Side-chain substitutions in an antibody Fv directed at a Gcp-like protein

The starting design was an antibody Fv set against a largely helical face of a Gcp-like domain-containing protein from Candidatus Levybacteria. Nothing was measured at the bench: every structure and outcome described here was predicted by computation. Residues are numbered sequentially along each chain, rather than by an antibody convention.

Target sequence: MVRLTIDTTDSAQVMVGLCIDEKEDKIVQDVERGNSQKVLLLIDTLLKQNRLHPTEIDEVEVNSGPGSFTGIKVGVSLANALGFALNVPVNGGISAKPKYE

Starting design: VH: EVQLQESGPSLVKPSQTLSLTCSVTGDSVSSAPRSWIRKFPGNKLEYMGYIRKDGKTNYHPSLKSRISITRDTSKNQYYLQLNSVTTEDTATYYCASLIDIVWGAGTTVTVSS VL: DIVLTQSPATLSVTPGDSVSLSCRASQSVMLQLHWYQQKSHESPRLLIKYITERDSGIPSRFSGSGSGTDFTLSINSVETEDFGMYFCQQALSKTITFGGGTKLEIK

Modelled complex:
């Protein structure tokens, strides 16, 4: 079981995480604004550190808010795109919905 | 540095099973996903499938009925079996570690009577 | 399967020319599009990942662009070592696929 977690709700940092069965690994990066490319590159780094192929992700979880409007948009949009392409659940469903402040 | 080396027969008869070995050095075979890719005459590439770190496999749908990818951690090797080959399976076969973006040198297999 | 269609099949150029290679996907691949080079008798070499990001050690004359389903690899001022095959690859779906390739050859 490989779960990817994404949290871009904080305007000052981006967090991506992997839970592999019960073992966790994560990256928290201080940024002014995250974008899809930056978050995707962090995900790639985290997968490489754990020697996983992107298609080995079994589920995606994303913090849908509340928090930074721009940050929530980036994280939720990316998580939903990944869930669709990988054919895996996002927040236990077909997609996550943003919850703005 | 991870290095990958293919080995196996260069000629296989139609209807037989193609069996190839990938020897892995510089890394444990089970510490990353390991894959097989082939290049046909005419330079087309096909991603055949891979074995995950947890031992589960993922295969190209067109090959799913004929392909098997396995590994042996004691020998630090992983294997391709392709059953019921035809002349259309003539190709150069590569083992690859797509996380590290490392490919073996490739081995050419001809399917001919 | 996501089909990647590369065009042209062959590009004949003189060293110093600038060229663009096209890759079109049958459906969106998001940011998961990568470019490889394969020279004669060599294994494929990653050039560009995530549409635009050069891999470590790749010369700046190589660049990638595009979005959605339409992608381009550009080579500014082709050098003699650049001749060979170029492939695009999508790595988003569980059925990973390659394009048919473009051969870059000397005119």
């Amino acid at each position: 079981m490989v779960r990817l977690t994404i949290d871009t709700t904080d305007s000052a940092q981006v967090m991506v995480g992997l839970c592999i069965d019960e073992k966790e690994d994560k990256i928290v990066q201080d940024v002014e604004r995250g974008n899809s490319q930056k978050v995707l590159l962090l995900i790639d780094t985290l997968l490489k550190q754990n020697r996983l192929h992107p298609t080995e992700i079994d589920e995606v979880e994303v913090n849908s808010g509340p928090g930074s409007f721009t940050g929530i948009k980036v994280g939720v949009s990316l998580a939903n795109a990944l869930g669709f392409a990988l054919n895996v659940p996002v927040n236990g469903g077909i997609s996550a919905k943003p919850k703005y402040e | 540095e991870v290095q990958l080396q293919e080995s196996g027969p260069s000629l296989v008869k139609p209807s037989q099973t193609l069996s190839l070995t990938c020897s892995v050095t510089g890394d444990s075979v089970s510490s990353a996903p390991r894959s097989w890719i082939r290049k046909f005459p005419g330079n087309k590439l096909e991603y055949m499938g891979y074995i995950r770190k947890d031992g589960k496999t993922n295969y190209h749908p067109s090959l799913k009925s004929r392909i098997s990818i396995t590994r042996d951690t004691s020998k630090n090797q992983y294997y391709l079996q392709l059953n019921s080959v035809t002349t259309e399976d003539t190709a150069t076969y590569y083992c690859a570690s797509l996380i590290d973006i490392v490919w073996g040198a490739g081995t050419t297999v001809t399917v001919s009577s | 399967d996501i089909v990647l269609t590369q065009s042209p099949a062959t590009l004949s150029v003189t060293p110093g020319d600038s060229v663009s290679l096209s890759c079109r996907a049958s459906q969106s691949v998001m940011l998961q599009l990568h470019w490889y080079q394969q020279k004669s008798h060599e294994s494929p070499r990653l050039l560009i990942k995530y549409i635009t990001e050069r891999d470590s050690g790749i010369p700046s004359r190589f660049s990638g662009s595009g979005s959605g389903t339409d992608f381009t690899l550009s080579i500014n001022s082709v050098e003699t070592e650049d001749f060979g095959m170029y492939f695009c690859q999508q790595a988003l779906s569980k059925t990973i696929t390659f394009g048919g390739g473009t051969k870059l050859e000397i005119k």

The heavy chain covered the target segment from K48 to D58. Heavy-chain D27 and D100 formed salt bridges with target R51, heavy-chain R52 paired with target E56 and D58, and CDR-H3 lay against target H53. The light chain met the helical surface carrying target L40, L41, D44, A81 and A85. Each mutant was made from the running best and compared with it.

Heavy-chain I99V left predicted binding essentially unchanged. In CDR-H3, valine reached target K48, R51, L52 and H53 just as isoleucine had, so the extra carbon appeared dispensable. The starting design remained the running best.

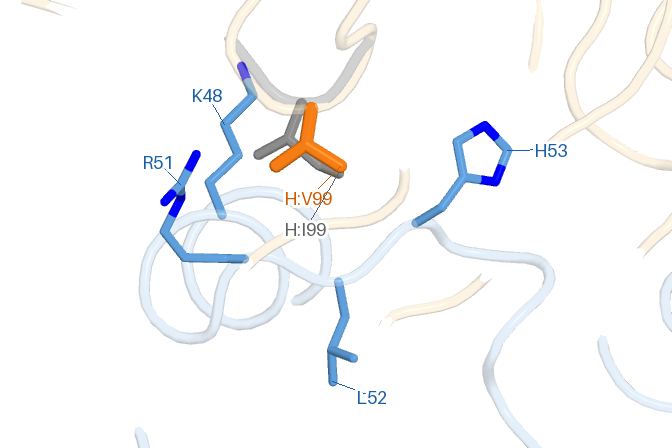
Heavy-chain I99V beside target K48, R51, L52 and H53, with the old side chain gray, the new one orange and target residues blue. Here and below, any dashes link polar atoms that lie close in one sampled model; the text goes by what most predictions agree on, which may be fewer bonds.

A mutant combining heavy-chain L98M and I99V with light-chain M30F outperformed the starting design in silico and became the running best. Both heavy-chain positions kept their partners, while light-chain F30, in CDR-L1, added target L78 to methionine's contact with A81. Heavy-chain Y50 also settled against target T55. A broad ring plausibly suited the nonpolar helix, although its contribution could not be separated from those of the other substitutions.

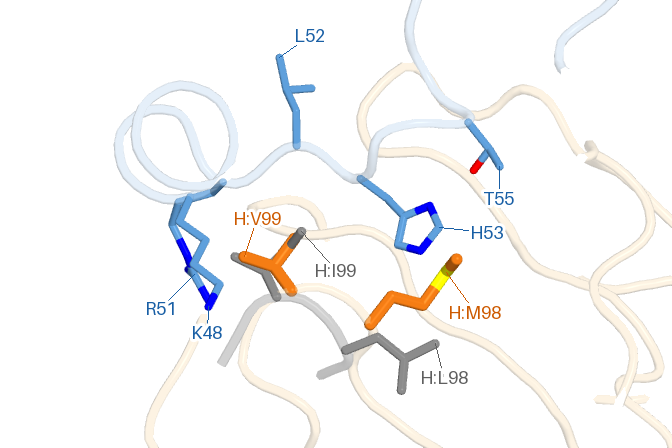
Heavy-chain I99V and L98M with target K48, R51, L52, H53 and T55.

With heavy-chain Y50Q and D100S and light-chain K94N, the Fv underperformed severely in silico, and the mutant was discarded. Heavy-chain Y50 had hydrogen-bonded to target T55, heavy-chain D100 had paired with target R51, and light-chain K94 had bonded to the backbone of target L86. The shorter replacements may have been unable to sustain these links, but no reliable complex emerged in which to check.

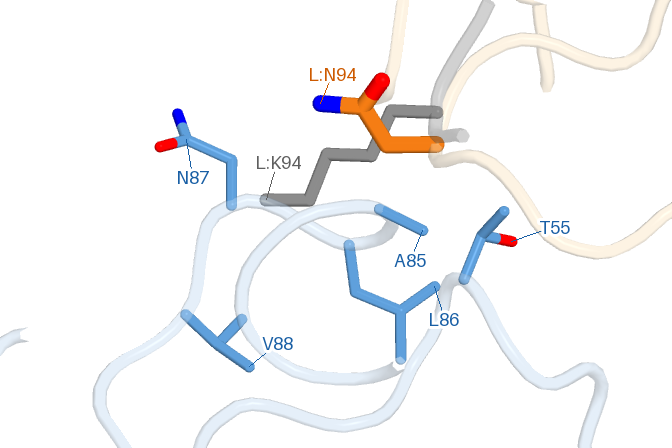
Light-chain K94N near target T55, A85, L86, N87 and V88.

Light-chain E53Q was predicted to bind more tightly and was carried forward. This CDR-L2 glutamate had only grazed target Q37 and L41, and glutamine only grazed target K48, while light-chain K94 gained contact with target T55. Such marginal contacts explained little. One possibility was that removing a negative charge helped near a helix bearing target D44.

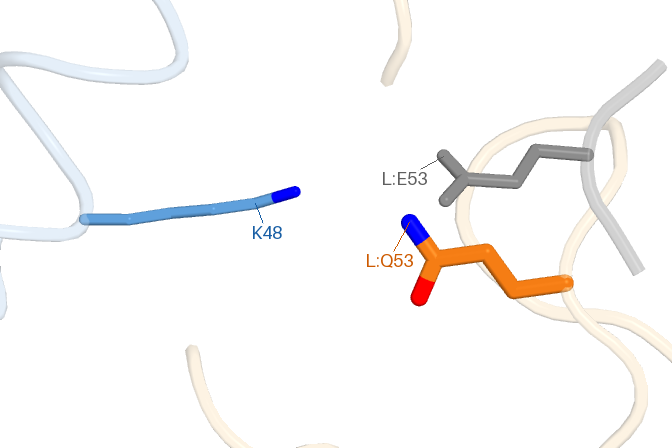
Light-chain E53Q near target K48, with the old binder laid onto the new pose.

Predicted binding was far weaker for heavy-chain K53N and M98S together with light-chain A91T, and none was kept. Heavy-chain K53 had hydrogen-bonded to the backbone of target N50 and lain along L52 and E56. Heavy-chain M98 had rested against target H53, to which the light-chain A91 backbone also bonded. The mutant could not be placed with any certainty, leaving lost reach, lost nonpolar surface and crowding by threonine as possible causes.

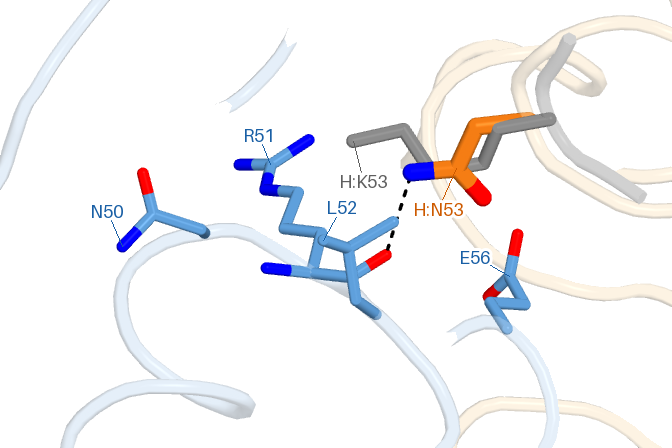
Heavy-chain K53N among target N50, R51, L52 and E56.

The pairing of heavy-chain D27Y with light-chain Q53D underperformed in silico and was set aside. In CDR-H1, tyrosine exchanged a salt bridge with target R51 for a glancing contact. The light-chain aspartate made no persistent contact and restored a negative charge where removing one had helped. Either could have contributed, and heavy-chain R52 also lost its bond to the backbone of target E56.

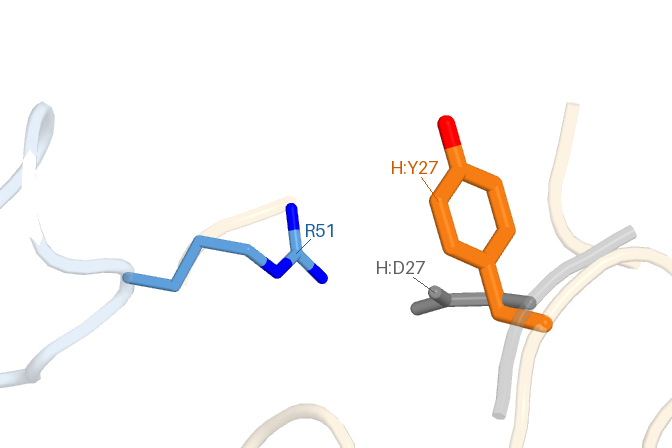
Heavy-chain D27Y beside target R51.

Heavy-chain S31Q with light-chain F30L made no appreciable difference to predicted binding, so the running best stood. Glutamine gave up serine's hydrogen bond to target R51, and the heavy-chain D100 salt bridge disappeared too. Light-chain F30 had by then been touching target L40, L78 and L82, whereas leucine met A81 and L82. A new bond from light-chain K94 to the target L86 backbone may have offset the losses.

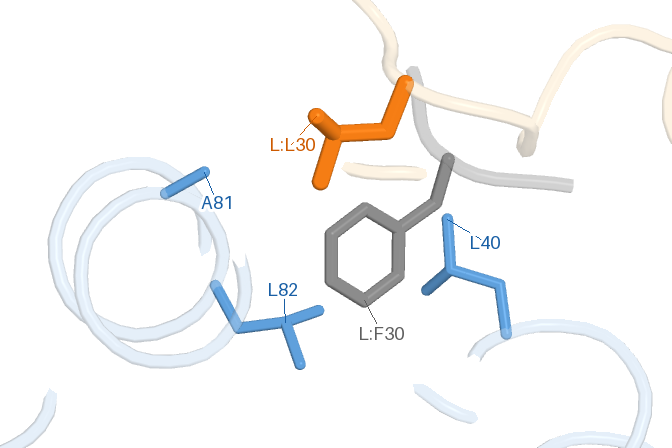
Light-chain F30L with target L40, A81 and L82, the old binder laid onto the new pose.

On its own, light-chain K94F was predicted to bind more weakly and was rejected. The CDR-L3 lysine had lain against target T55, which phenylalanine scarcely reached. A flexible chain with a polar tip, able in some models to bond to the target backbone, seemed to fit this edge better than a rigid ring.

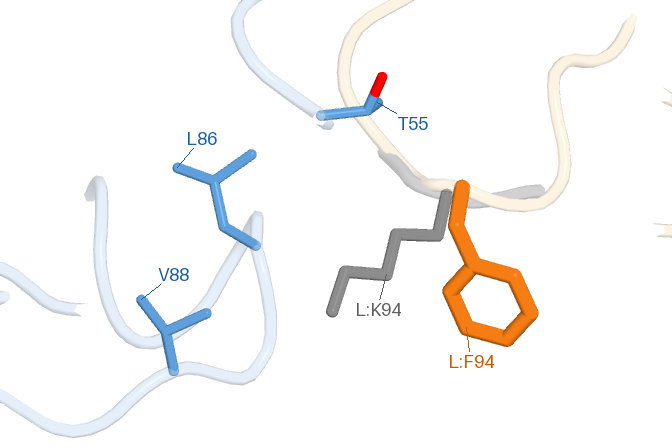
Light-chain K94F near target T55, L86 and V88.

A large fall in predicted binding followed heavy-chain V99S with light-chain Y50R, and both were dropped. Serine touched target R51 but abandoned valine's contacts with L52 and H53. In CDR-L2, arginine gained a salt bridge to target D44, yet brought positive charge close to target K48, against which tyrosine had rested. The new ion pair apparently could not compensate for lost packing, repulsion or both.

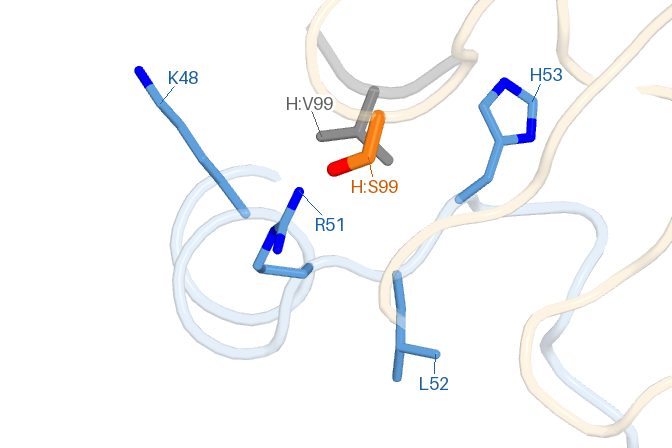
Heavy-chain V99S with target K48, R51, L52 and H53.

Heavy-chain P33A with light-chain L31F outperformed the running best in silico and replaced it. Alanine retained only a trace of proline's contact with target E56. In CDR-L1, leucine had been lying against the charged target D44, whereas phenylalanine covered L40 and L41. This better hydrophobic match was a plausible source of the gain, but a benefit from removing the rigid proline could not be excluded.

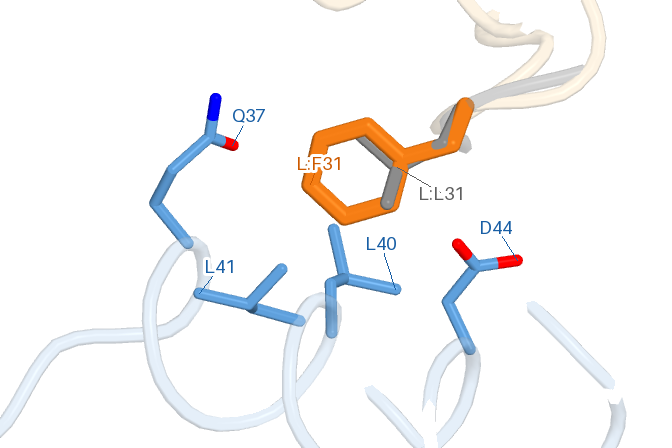
Light-chain L31F against target Q37, L40, L41 and D44.

Light-chain F31W performed on a par with the running best in silico and was not adopted. Tryptophan kept target L40, lost L41, reached P54 and hydrogen-bonded to D44. The site evidently had room for a larger ring, with gains and losses seeming to cancel.

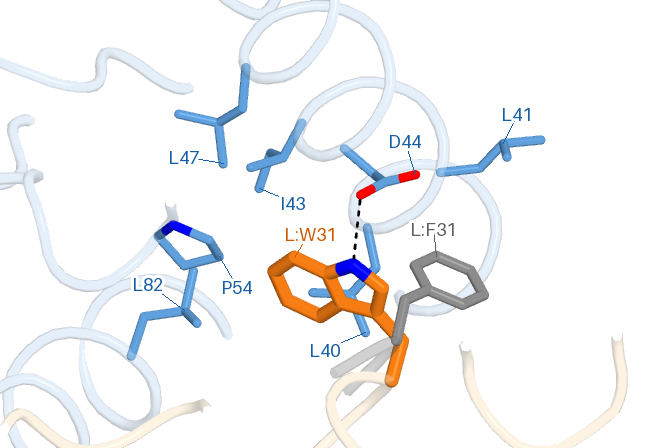
Light-chain F31W among target L40, L41, I43, D44, L47, P54 and L82.

The mutant carrying heavy-chain R52V and light-chain Q27K and S93D was predicted to bind more weakly and was not retained. In CDR-H2, valine still touched target E56 but could reproduce neither arginine's bond to that residue's backbone nor its salt bridge with D58. Light-chain K27 lost glutamine's contact with target F84, while light-chain D93 made a main-chain bond to target A85. The Fv moved on the target, and heavy-chain Y50 lost its bond to target T55. The missing arginine was a likely, though unisolated, cause.

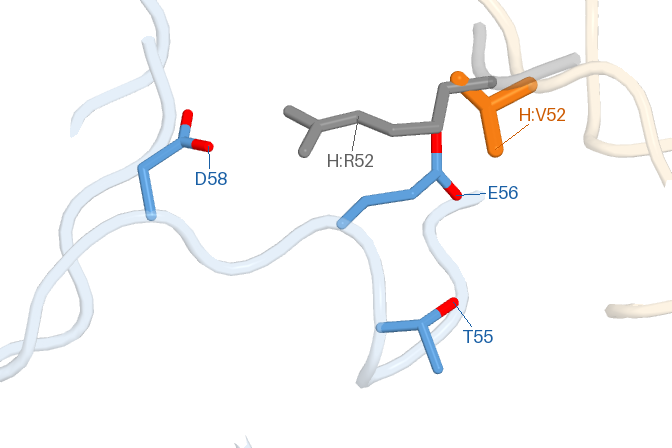
Heavy-chain R52V beside target T55, E56 and D58.

Combining heavy-chain Y50T with light-chain F30Y also underperformed in silico, leaving the running best in place. Threonine lost both the hydrogen bond and the packing that tyrosine had offered target T55. Light-chain Y30 touched only target A81, where phenylalanine had also covered L40, L78 and L82, and the binding orientation changed. Threonine was probably too short, and the added hydroxyl may have been unwelcome among the leucines.

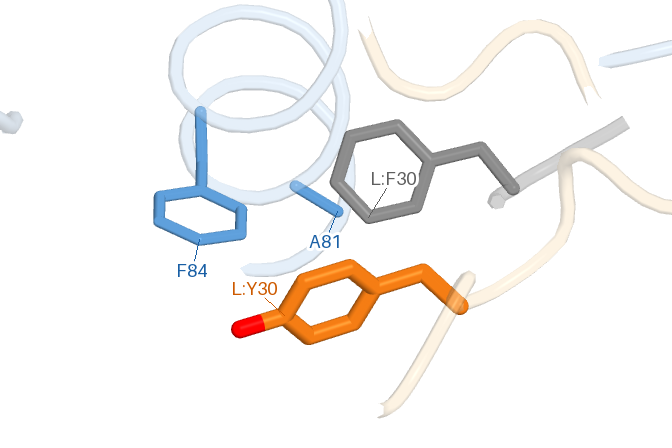
Light-chain F30Y near target A81 and F84, with the old binder laid onto the new pose.

Predicted binding weakened with heavy-chain M98L and V99T plus light-chain F31L, so these were not kept. Both leucines preserved their predecessors' contacts, with target H53 and with L40 and L41 respectively. Threonine, similar to valine in shape but polar, lost target H53 and touched R51 and L52. This echoed the serine mutant and suggested a preference for a nonpolar residue, although neither was tested alone.

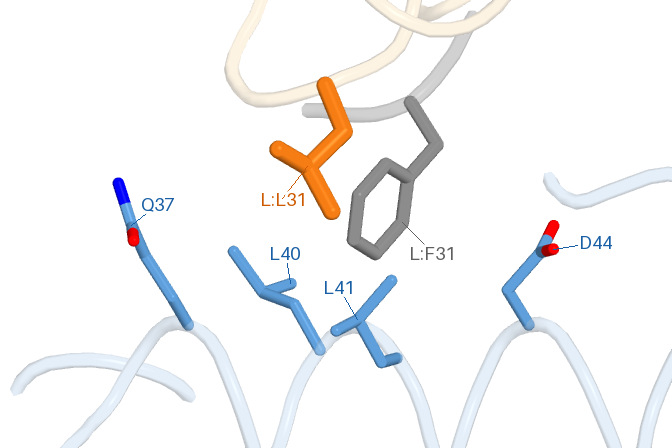
Light-chain F31L with target Q37, L40, L41 and D44.

Light-chain F31M was indistinguishable from the running best in silico and did not displace it. Methionine held target L41 and exchanged L40 for D44, suggesting that the position did not require an aromatic ring.

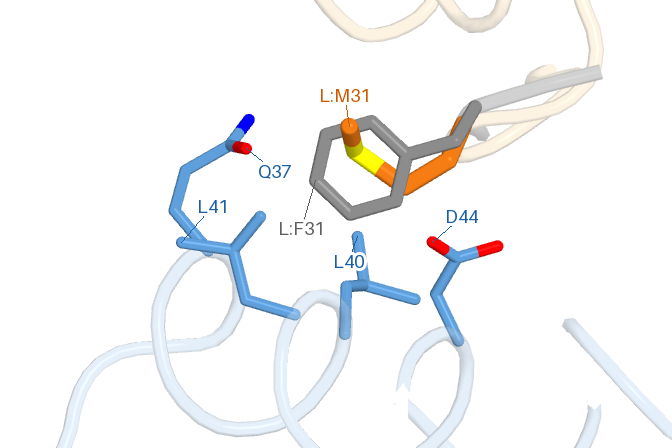
Light-chain F31M with target Q37, L40, L41 and D44.

The best design overall carried heavy-chain P33A, L98M and I99V and light-chain M30F, L31F and E53Q. It outperformed the starting design in silico by a wide margin, and its interface was modelled with confidence.

Final design: VH: EVQLQESGPSLVKPSQTLSLTCSVTGDSVSSAARSWIRKFPGNKLEYMGYIRKDGKTNYHPSLKSRISITRDTSKNQYYLQLNSVTTEDTATYYCASMVDIVWGAGTTVTVSS VL: DIVLTQSPATLSVTPGDSVSLSCRASQSVFFQLHWYQQKSHESPRLLIKYITQRDSGIPSRFSGSGSGTDFTLSINSVETEDFGMYFCQQALSKTITFGGGTKLEIK

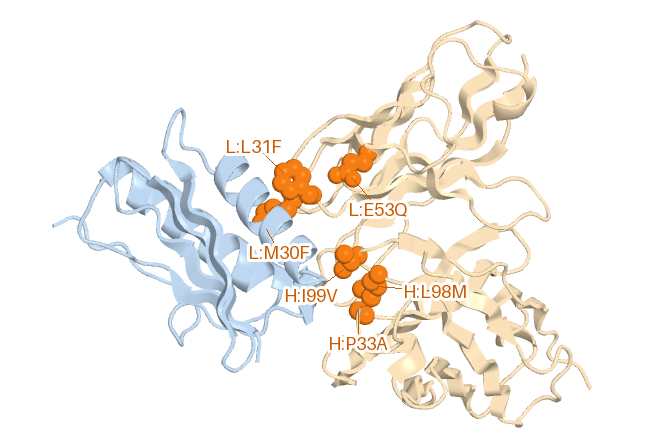
The whole final complex, with the target pale blue, the binder pale orange and side chains that differ from the start shown as orange spheres.

Taken together, the predictions favored hydrophobic cover for the target helices. Phenylalanine at light-chain 30 spanned target L40, L78, A81 and L82, with leucine apparently tolerated, while phenylalanine, tryptophan and methionine served comparably at light-chain 31, beside target L40 and L41. Over target L52 and H53, the favored designs had methionine at heavy-chain 98 and a branched nonpolar residue at 99. Around these sat specific polar partners: heavy-chain D27 and D100 for target R51, and heavy-chain Y50, R52 and K53 for target T55, D58 and the N50 backbone, respectively.

Single substitutions argued against glutamate in place of glutamine at light-chain 53, and against phenylalanine in place of lysine at light-chain 94. Less certainly, because the evidence came from combined substitutions, the predictions disfavored shortening the polar partners, placing a hydroxyl at heavy-chain 99 or light-chain 30, and bringing arginine close to target K48.